# Mutations in a minibinder modelled against GreA

The target was transcription elongation factor GreA from the Patescibacteria group.

Target sequence: MANKTLLTKEGYQKLVFQLNELKDKRDTLVTRIEEVTQTDESGEDGLTTQLKEELELISNKIDVLEEALEGSEIISGAINTNHVNIGCKVKIKLSNIKELEFNIVSELEADPANNKISDQSPLGQALLGKKINDEIMVDAPAGKITYKILAIN

Starting minibinder sequence: MSEREREIVEKIMEAHIHMGPEGSRMLRRVYEMLEAGLLTEEEKKRILEVLEFMMKEDFMKAKEELRKLLKELEKAVKERKRKGEPPNN

Computed backbone of the complex, before any changes:
Amino acid sequence: MANKTLLTKEGYQKLVFQLNELKDKRDTLVTRIEEVTQTDESGEDGLTTQLKEELELISNKIDVLEEALEGSEIISGAINTNHVNIGCKVKIKLSNIKELEFNIVSELEADPANNKISDQSPLGQALLGKKINDEIMVDAPAGKITYKILAIN
Amino acid sequence: MSEREREIVEKIMEAHIHMGPEGSRMLRRVYEMLEAGLLTEEEKKRILEVLEFMMKEDFMKAKEELRKLLKELEKAVKERKRKGEPPNN
């Protein structure tokens, strides 16, 4: 059973951009290897081996990313904001401290620095399927924390 | 509780929402050592630096740094406890 990974349009485009960058690096590296192999005695064991190892690593990254994109689906249509779903932006209130806002995304798109939480994270799992004004409880290192859902967009 | 300790707890709570099971366990161990008063001021400063880096820069690299730091902290705490326990009775 293959579950399609849901991506926002922006997330998909970012991954495609990253894939194209990797392909450009691969092409450059191939050219570099060809140049170096024309000087067999100038470093074939050391430099050539290093470049070929780097090429293998880049090629593997390309393969993984291509498979991930092929197995993905762009979120389309109207997003149902009656419940927290992948693709929603959720505003929550942390107990006695402050309001936080996150985009719920798949693991491929997770980016803590930009408030994109994975649907696989503890908070993401707790939020999925909940409604405005629901309280959720997450086991945090300092104890259980209650969050209240203020808005789903 | 000191201001630095409060800041560390706030960062732990912020970081945990992004963590899987391993990361959550690491943050819990740090919190436990902090709550028990087992950490030096320099160790607390290092913890805060790693947690701030995690949220601003490179999450995966910071997670690895946290793993290494935690191992060092557990060793240091264990050694200080052994040396600091007086013979009682």

Every structure and binding outcome described here came from computation, with no experimental measurement.

## Helix 2 and its neighbours

Round 1 mutated binder histidine 18 to methionine and tyrosine 31 to arginine, which was predicted to be deleterious relative to the starting design, the first incumbent. His18 had packed against target Pro112, and Tyr31 against target Pro141 and Ala142. The variant could not be placed reliably, so its contacts were unknown.

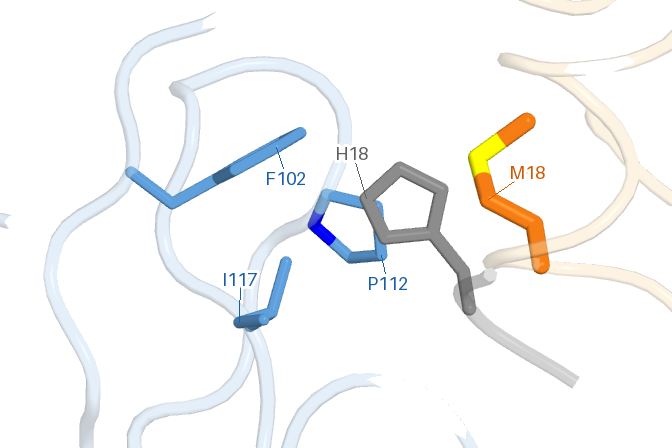
Histidine 18 to methionine near target Phe102, Pro112 and Ile117, with the old side chain gray, the new one orange and target residues blue. These views use one predicted model apiece and draw its polar contacts as dashes; only those that persist from model to model count as bonds in the text.

In round 2, serine 24 to valine with leucine 27 to phenylalanine was predicted to be neutral. Ser24 had only grazed target Pro122, and Leu27 target Pro141. Both replacements packed against Pro141, but the added hydrophobic contact brought no evident gain, and the incumbent stayed.

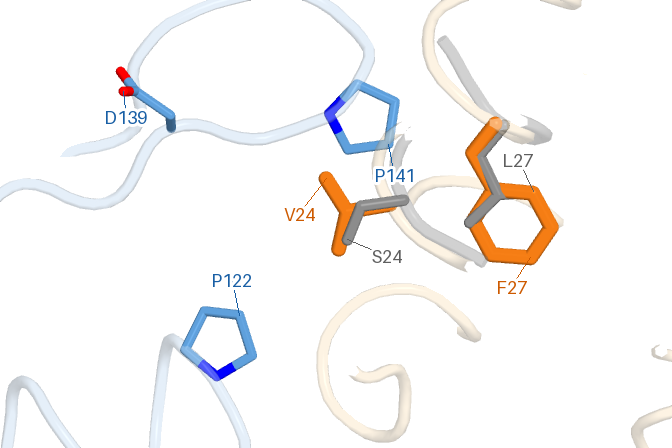
Serine 24 to valine and leucine 27 to phenylalanine, with target Pro122, Asp139 and Pro141.

Round 3, leucine 27 to asparagine, was predicted to strengthen binding and became the incumbent. Like leucine, asparagine hardly reached target Pro141. Elsewhere, binder His16 gained a hydrogen bond to the target Asp139 backbone, and binder His18 gained packing against target Phe102, suggesting an indirect benefit through how the binder sat.

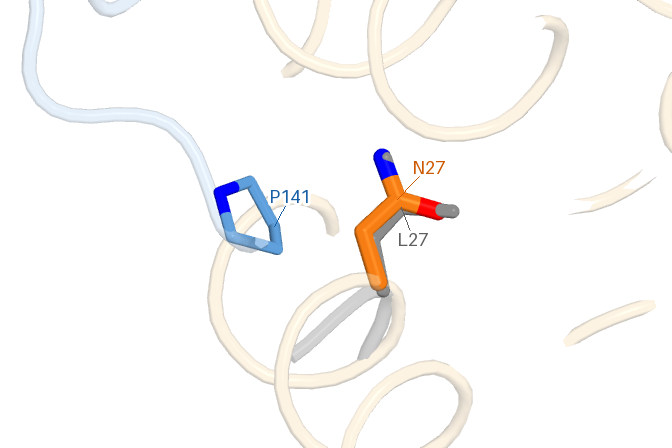
Leucine 27 to asparagine beside target Pro141, with the old binder superimposed on the new pose.

Arginine 28 to asparagine, in round 4, was predicted to weaken binding. In the incumbent, Arg28 hydrogen-bonded to the target Asp139 backbone and packed against target Pro141. Asparagine only brushed the proline, probably being too short to serve either role.

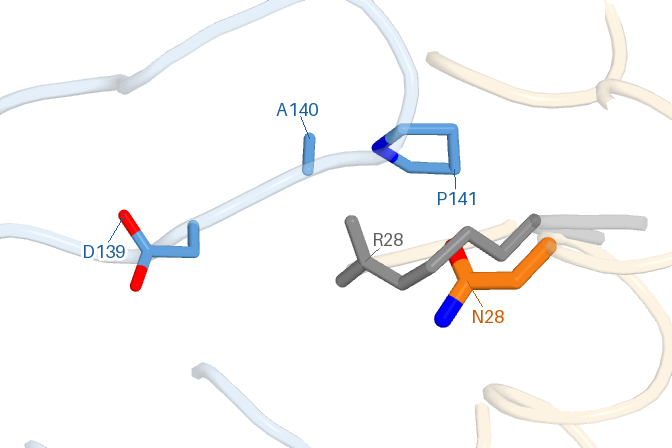
Arginine 28 to asparagine, with target Asp139, Ala140 and Pro141.

Round 5 combined isoleucine 17 to leucine with tyrosine 31 to phenylalanine and was predicted to be damaging. In helix 1, Leu17 kept the backbone hydrogen bond to target Ser121 and the packing against target Leu123, and also reached target Tyr147. Phe31, like tyrosine, lay against target Pro141 and Ala142. These contacts did not explain the decline.

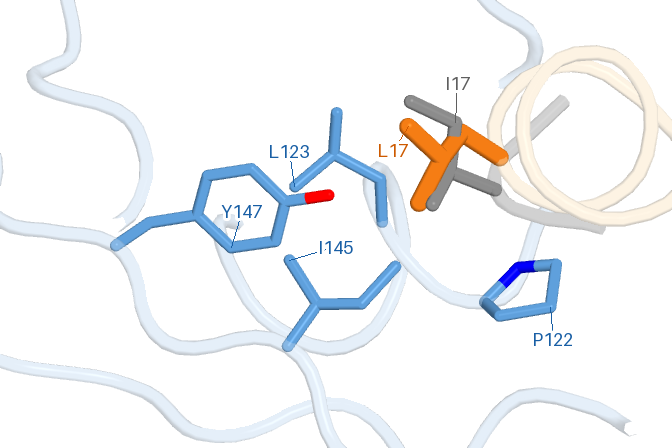
Isoleucine 17 to leucine, with target Pro122, Leu123, Ile145 and Tyr147.

Arginine 28 to isoleucine with tyrosine 31 to methionine, in round 6, was predicted to be strongly deleterious. No dependable pose emerged. The pair removed both a hydrogen-bond donor and an aromatic ring from beside target Pro141, and either loss may have mattered.

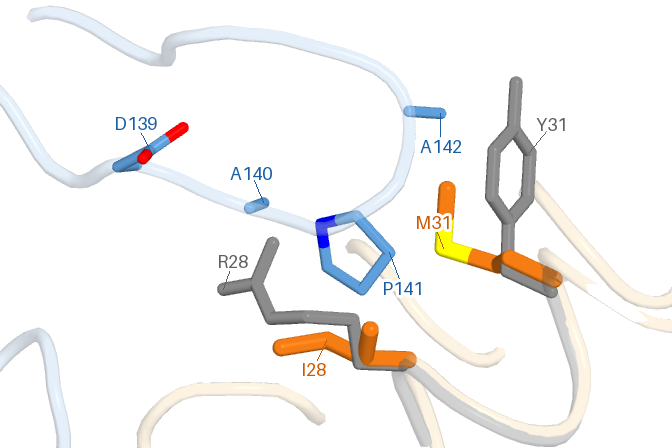
Arginine 28 to isoleucine and tyrosine 31 to methionine, overlaid on the earlier design's pose, with target Asp139 to Ala142.

## The surface around target Glu107 and Pro112

Round 7 changed isoleucine 12 to leucine and phenylalanine 59 to tyrosine, which was predicted to be beneficial; both mutations were carried forward. In helix 1, Leu12 gave up isoleucine's contact with target Pro141. In helix 4, Tyr59 kept the packing against target Pro112, extended it to Glu107 and Ala110, and hydrogen-bonded to Glu107. Binder Pro21 also met target Gln120. A hydroxyl suits a neighbouring carboxylate, although neither mutation was tested alone.

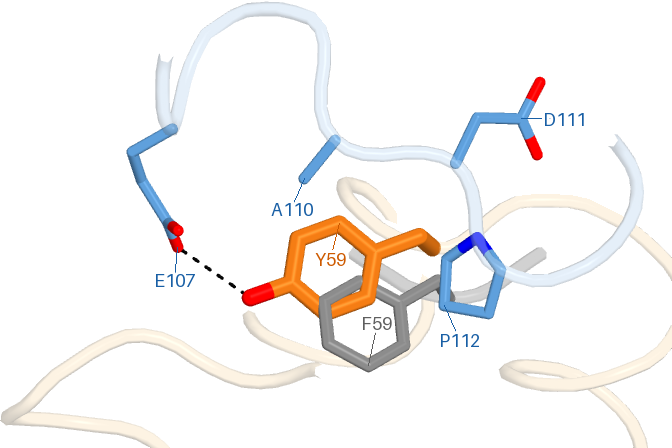
Phenylalanine 59 to tyrosine, with target Glu107, Ala110, Asp111 and Pro112.

In round 8, glycine 20 to asparagine with methionine 55 to isoleucine was predicted to weaken binding. In the loop after helix 1, the Gly20 backbone hydrogen bond to target Glu107 gave way to simple packing. In helix 3, Ile55 scarcely reached target Pro112, on which methionine had rested. Binder Ile17 also lost a backbone hydrogen bond with target Leu123, and binder His18 and Tyr59 lost some packing, suggesting a shifted interface.

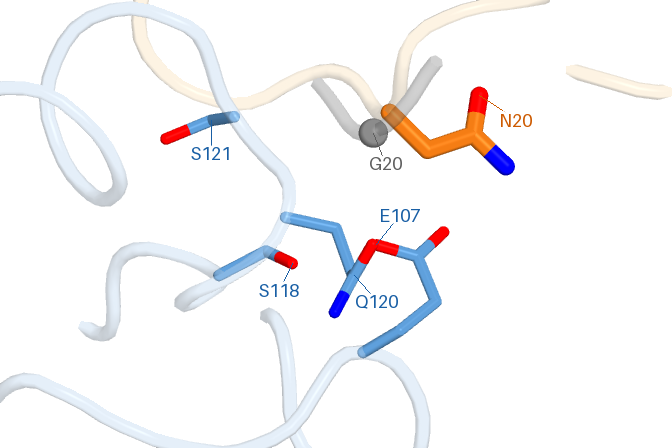
Glycine 20 to asparagine, with target Glu107, Ser118, Gln120 and Ser121.

Round 9 introduced glycine 20 to tyrosine, tyrosine 59 to arginine and methionine 60 to phenylalanine, together predicted to be severely damaging. Gly20 and Tyr59 had hydrogen-bonded to target Glu107, while Met60 had only skirted it. Arginine might have complemented that acid, but the variant had no reliable pose, and no single cause could be assigned.

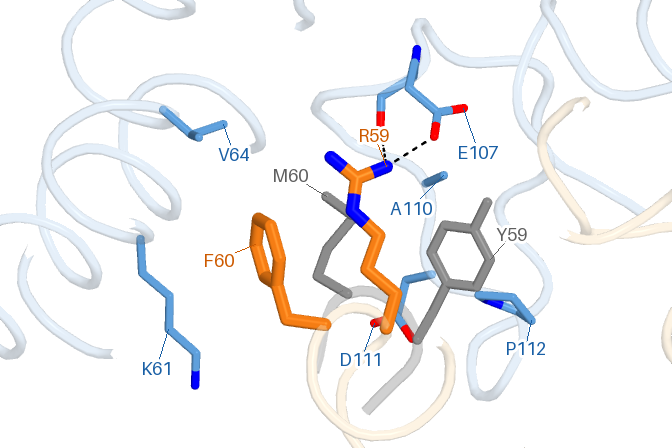
Tyrosine 59 to arginine and methionine 60 to phenylalanine, with target Lys61, Val64, Glu107, Ala110, Asp111 and Pro112.

## Helix 1 and the surrounding contacts

Isoleucine 17 to tyrosine with methionine 55 to isoleucine, in round 10, was predicted to weaken binding greatly. Ile17 had packed against target Leu123 and hydrogen-bonded through its backbone to target Ser121 and Leu123, while Met55 had met target Pro112. The new pose was uncertain. A ring may have crowded the site at position 17, though Ile55 had also featured in the round 8 decline.

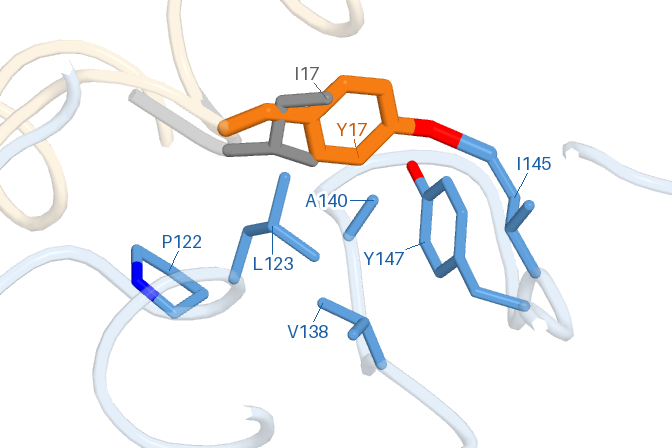
Isoleucine 17 to tyrosine, with target Pro122, Leu123, Val138, Ala140, Ile145 and Tyr147.

Round 11, histidine 18 to tryptophan with methionine 19 to threonine, was predicted to be highly deleterious. Trp18 retained target Pro112 and Ile117 but lost Phe102, and loop position 19 remained peripheral. Backbone hydrogen bonds from binder Ile17 to target Leu123 and from binder Gly20 to target Glu107 disappeared, as did the packing of binder Met55. The bulky indole may have displaced its neighbours.

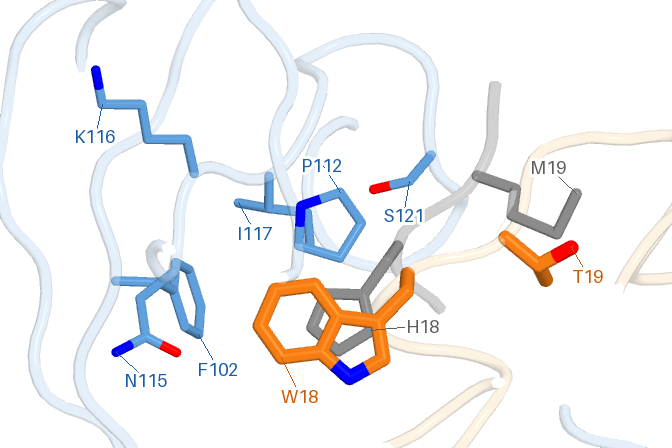
Histidine 18 to tryptophan and methionine 19 to threonine, with target Phe102, Pro112, Asn115, Lys116, Ile117 and Ser121.

In round 12, histidine 16 to tryptophan with methionine 19 to glutamine was predicted to be damaging. Trp16 packed against target Pro122, Ala140 and Pro141 as histidine had, but lacked its hydrogen bond to the target Asp139 backbone. Gln19 stayed marginal, and binder Tyr59 stopped packing against target Glu107. The larger ring apparently offered nothing to offset these losses.

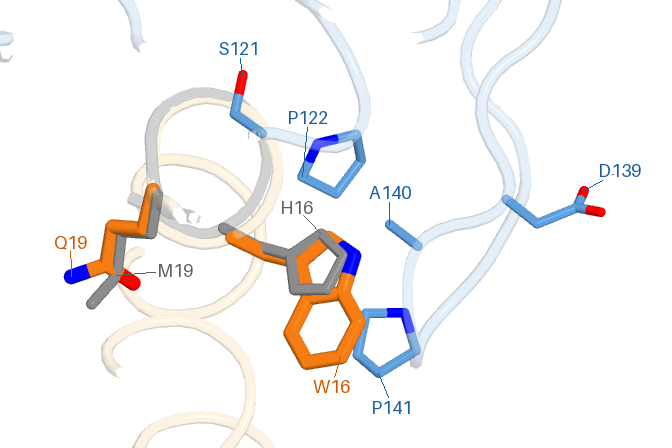
Histidine 16 to tryptophan and methionine 19 to glutamine, with target Ser121, Pro122, Asp139, Ala140 and Pro141.

Arginine 28 to lysine, in round 13, was predicted to be deleterious despite preserving charge. Arg28 by then only skimmed target Asp139, Ala140 and Pro141, and lysine skimmed just Pro141. Binder Ile17 gained target Phe102 and binder Ser24 gained target Pro122, but the Ile17 backbone bond to target Leu123 and the Tyr59 packing against target Glu107 were lost. Arginine's reach and flat guanidinium may have helped orient the binder.

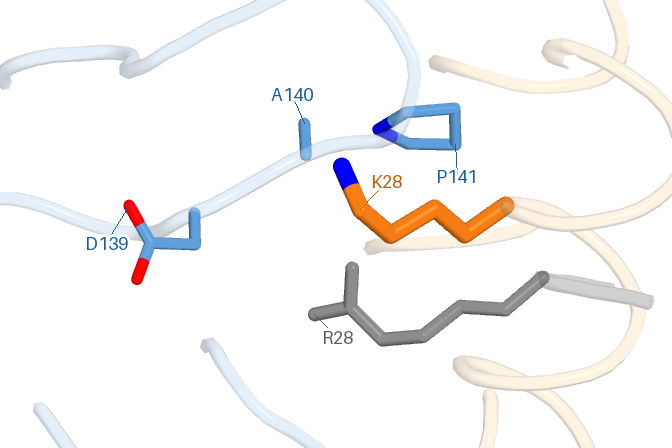
Arginine 28 to lysine, with target Asp139, Ala140 and Pro141.

Round 14 paired isoleucine 17 to tryptophan with lysine 63 to arginine and was predicted to be severely damaging. Lys63, in helix 4, had formed a salt bridge with target Glu107, and Ile17 had sat against target Leu123. The variant could not be positioned with confidence. Since arginine kept the charge, crowding by tryptophan was the likelier, though unproven, cause.

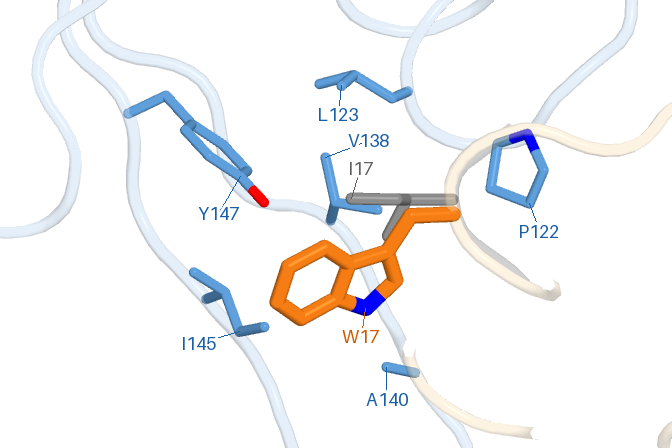
Isoleucine 17 to tryptophan, with target Pro122, Leu123, Val138, Ala140, Ile145 and Tyr147.

In round 15, histidine 18 to glutamine with methionine 60 to leucine was predicted to be advantageous and replaced the incumbent. Gln18 kept target Phe102 and Ile117 but released Pro112, and Leu60 made no persistent target contact. Binder Ile17 gained packing against target Val138, Ile145 and Tyr147. This fuller hydrophobic contact plausibly outweighed the lost hydrogen bonds of binder His16 and Gly20, and binder Met13's lost contact with target Pro141.

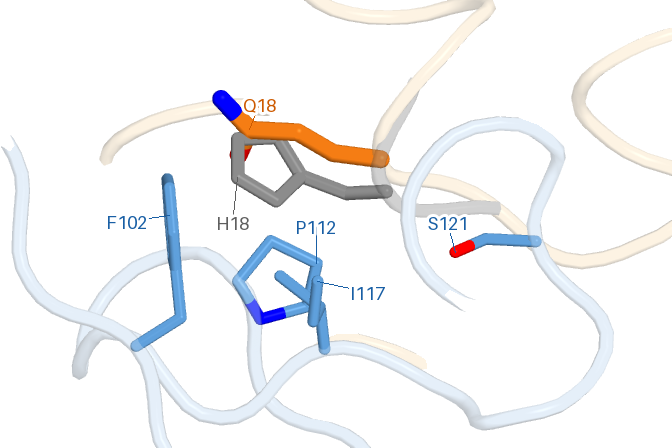
Histidine 18 to glutamine, with target Phe102, Pro112, Ile117 and Ser121.

Round 16 mutated isoleucine 17 to leucine, proline 21 to threonine and serine 24 to valine, which was predicted to weaken binding sharply. Ile17 had occupied the target's hydrophobic patch, while Pro21 and Ser24 had rested on target Gln120 and Pro122, respectively. With no trustworthy pose, altered side-chain shape could not be distinguished from a disturbed start to helix 2.

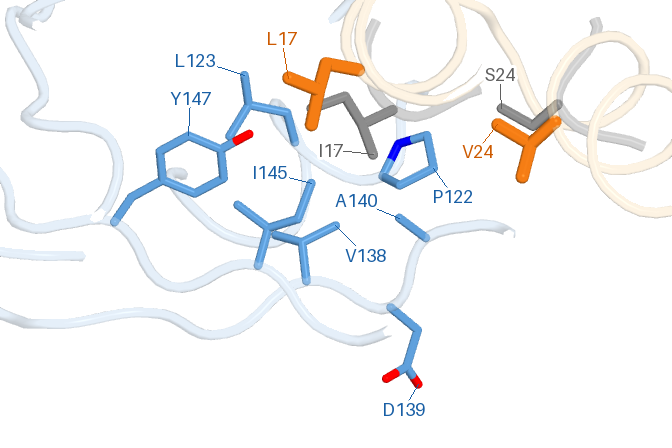
Isoleucine 17 to leucine and serine 24 to valine, with target Pro122, Leu123, Val138, Asp139, Ala140, Ile145 and Tyr147.

Methionine 13 to glutamine, histidine 16 to tyrosine and lysine 61 to glutamate, in round 17, were together predicted to be beneficial and entered the incumbent. Gln13 still packed against target Ala140 and Ala142, but traded packing on Gly143 and Ile145 for hydrogen bonds to the Ala142 and Gly143 backbone. Tyr16 preserved histidine's packing, and position 61 stayed off the interface. An amide suits exposed loop backbone, but its contribution was not isolated.

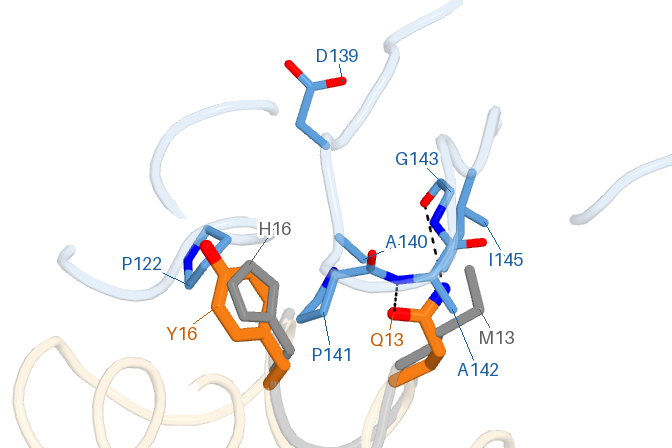
Methionine 13 to glutamine and histidine 16 to tyrosine, with target Pro122, Asp139 to Gly143, and Ile145.

In round 18, serine 24 to valine with alanine 62 to arginine was predicted to be strongly deleterious. Val24 packed against target Pro122 as serine had, and position 62 lacked stable target contact before and after. Binder Met55 regained target Pro112, but binder Ile17 lost target Ile145, Arg28 lost target Pro141, and Tyr59 lost its hydrogen bond to target Glu107. The effect appeared indirect, and because Val24 had been part of a tolerated pair in round 2, its role remained uncertain.

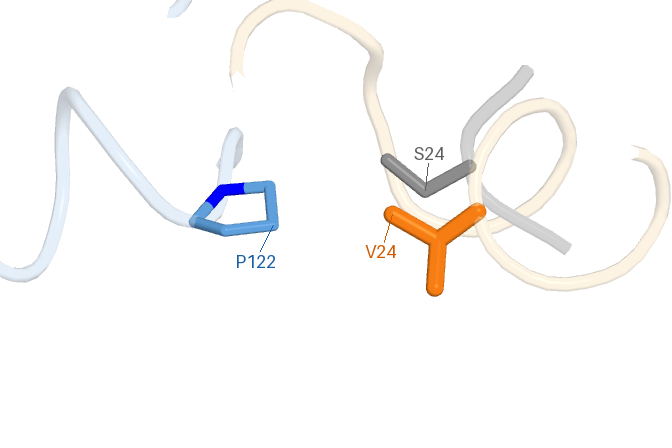
Serine 24 to valine beside target Pro122.

## The complex as a whole

The round 17 design was the best overall, combining the mutations from rounds 3, 7, 15 and 17. It was predicted to bind far better than the starting design, with a confidently modelled interface.

Final sequence: MSEREREIVEKLQEAYIQMGPEGSRMNRRVYEMLEAGLLTEEEKKRILEVLEFMMKEDYLEAKEELRKLLKELEKAVKERKRKGEPPNN

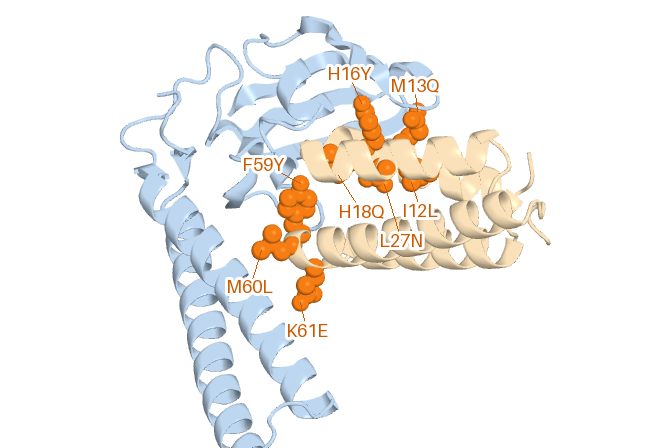
The final complex, with the target pale blue, the binder pale orange and side chains differing from the start as orange spheres.

The predictions favored isoleucine at binder position 17, packed against target Leu123, Val138, Ile145 and Tyr147, with its backbone hydrogen-bonded to target Ser121 and Leu123. Beside it, they favored glutamine at 18 against target Phe102 and Ile117, with Pro21 and a small Ser24 against target Gln120 and Pro122.

Around target Ala140 to Gly143, the preferred binder offered a hydrogen-bonding amide at 13, tyrosine rings at 16 and 31, and arginine at 28. Position 27 did better with asparagine than leucine. At target Glu107, the models favored a hydroxyl from binder Tyr59, whose ring also covered target Pro112, and a positive charge from binder Lys63. Binder Asp58 remained near the like-charged target Asp111, an untested possible liability.

The predictions disfavored replacing binder Arg28, even with lysine. Variants that replaced Ile17, Gly20, Tyr31 or Met55, or put tryptophan at 16 or 18, also fared worse, although each carried accompanying mutations that may have shared responsibility.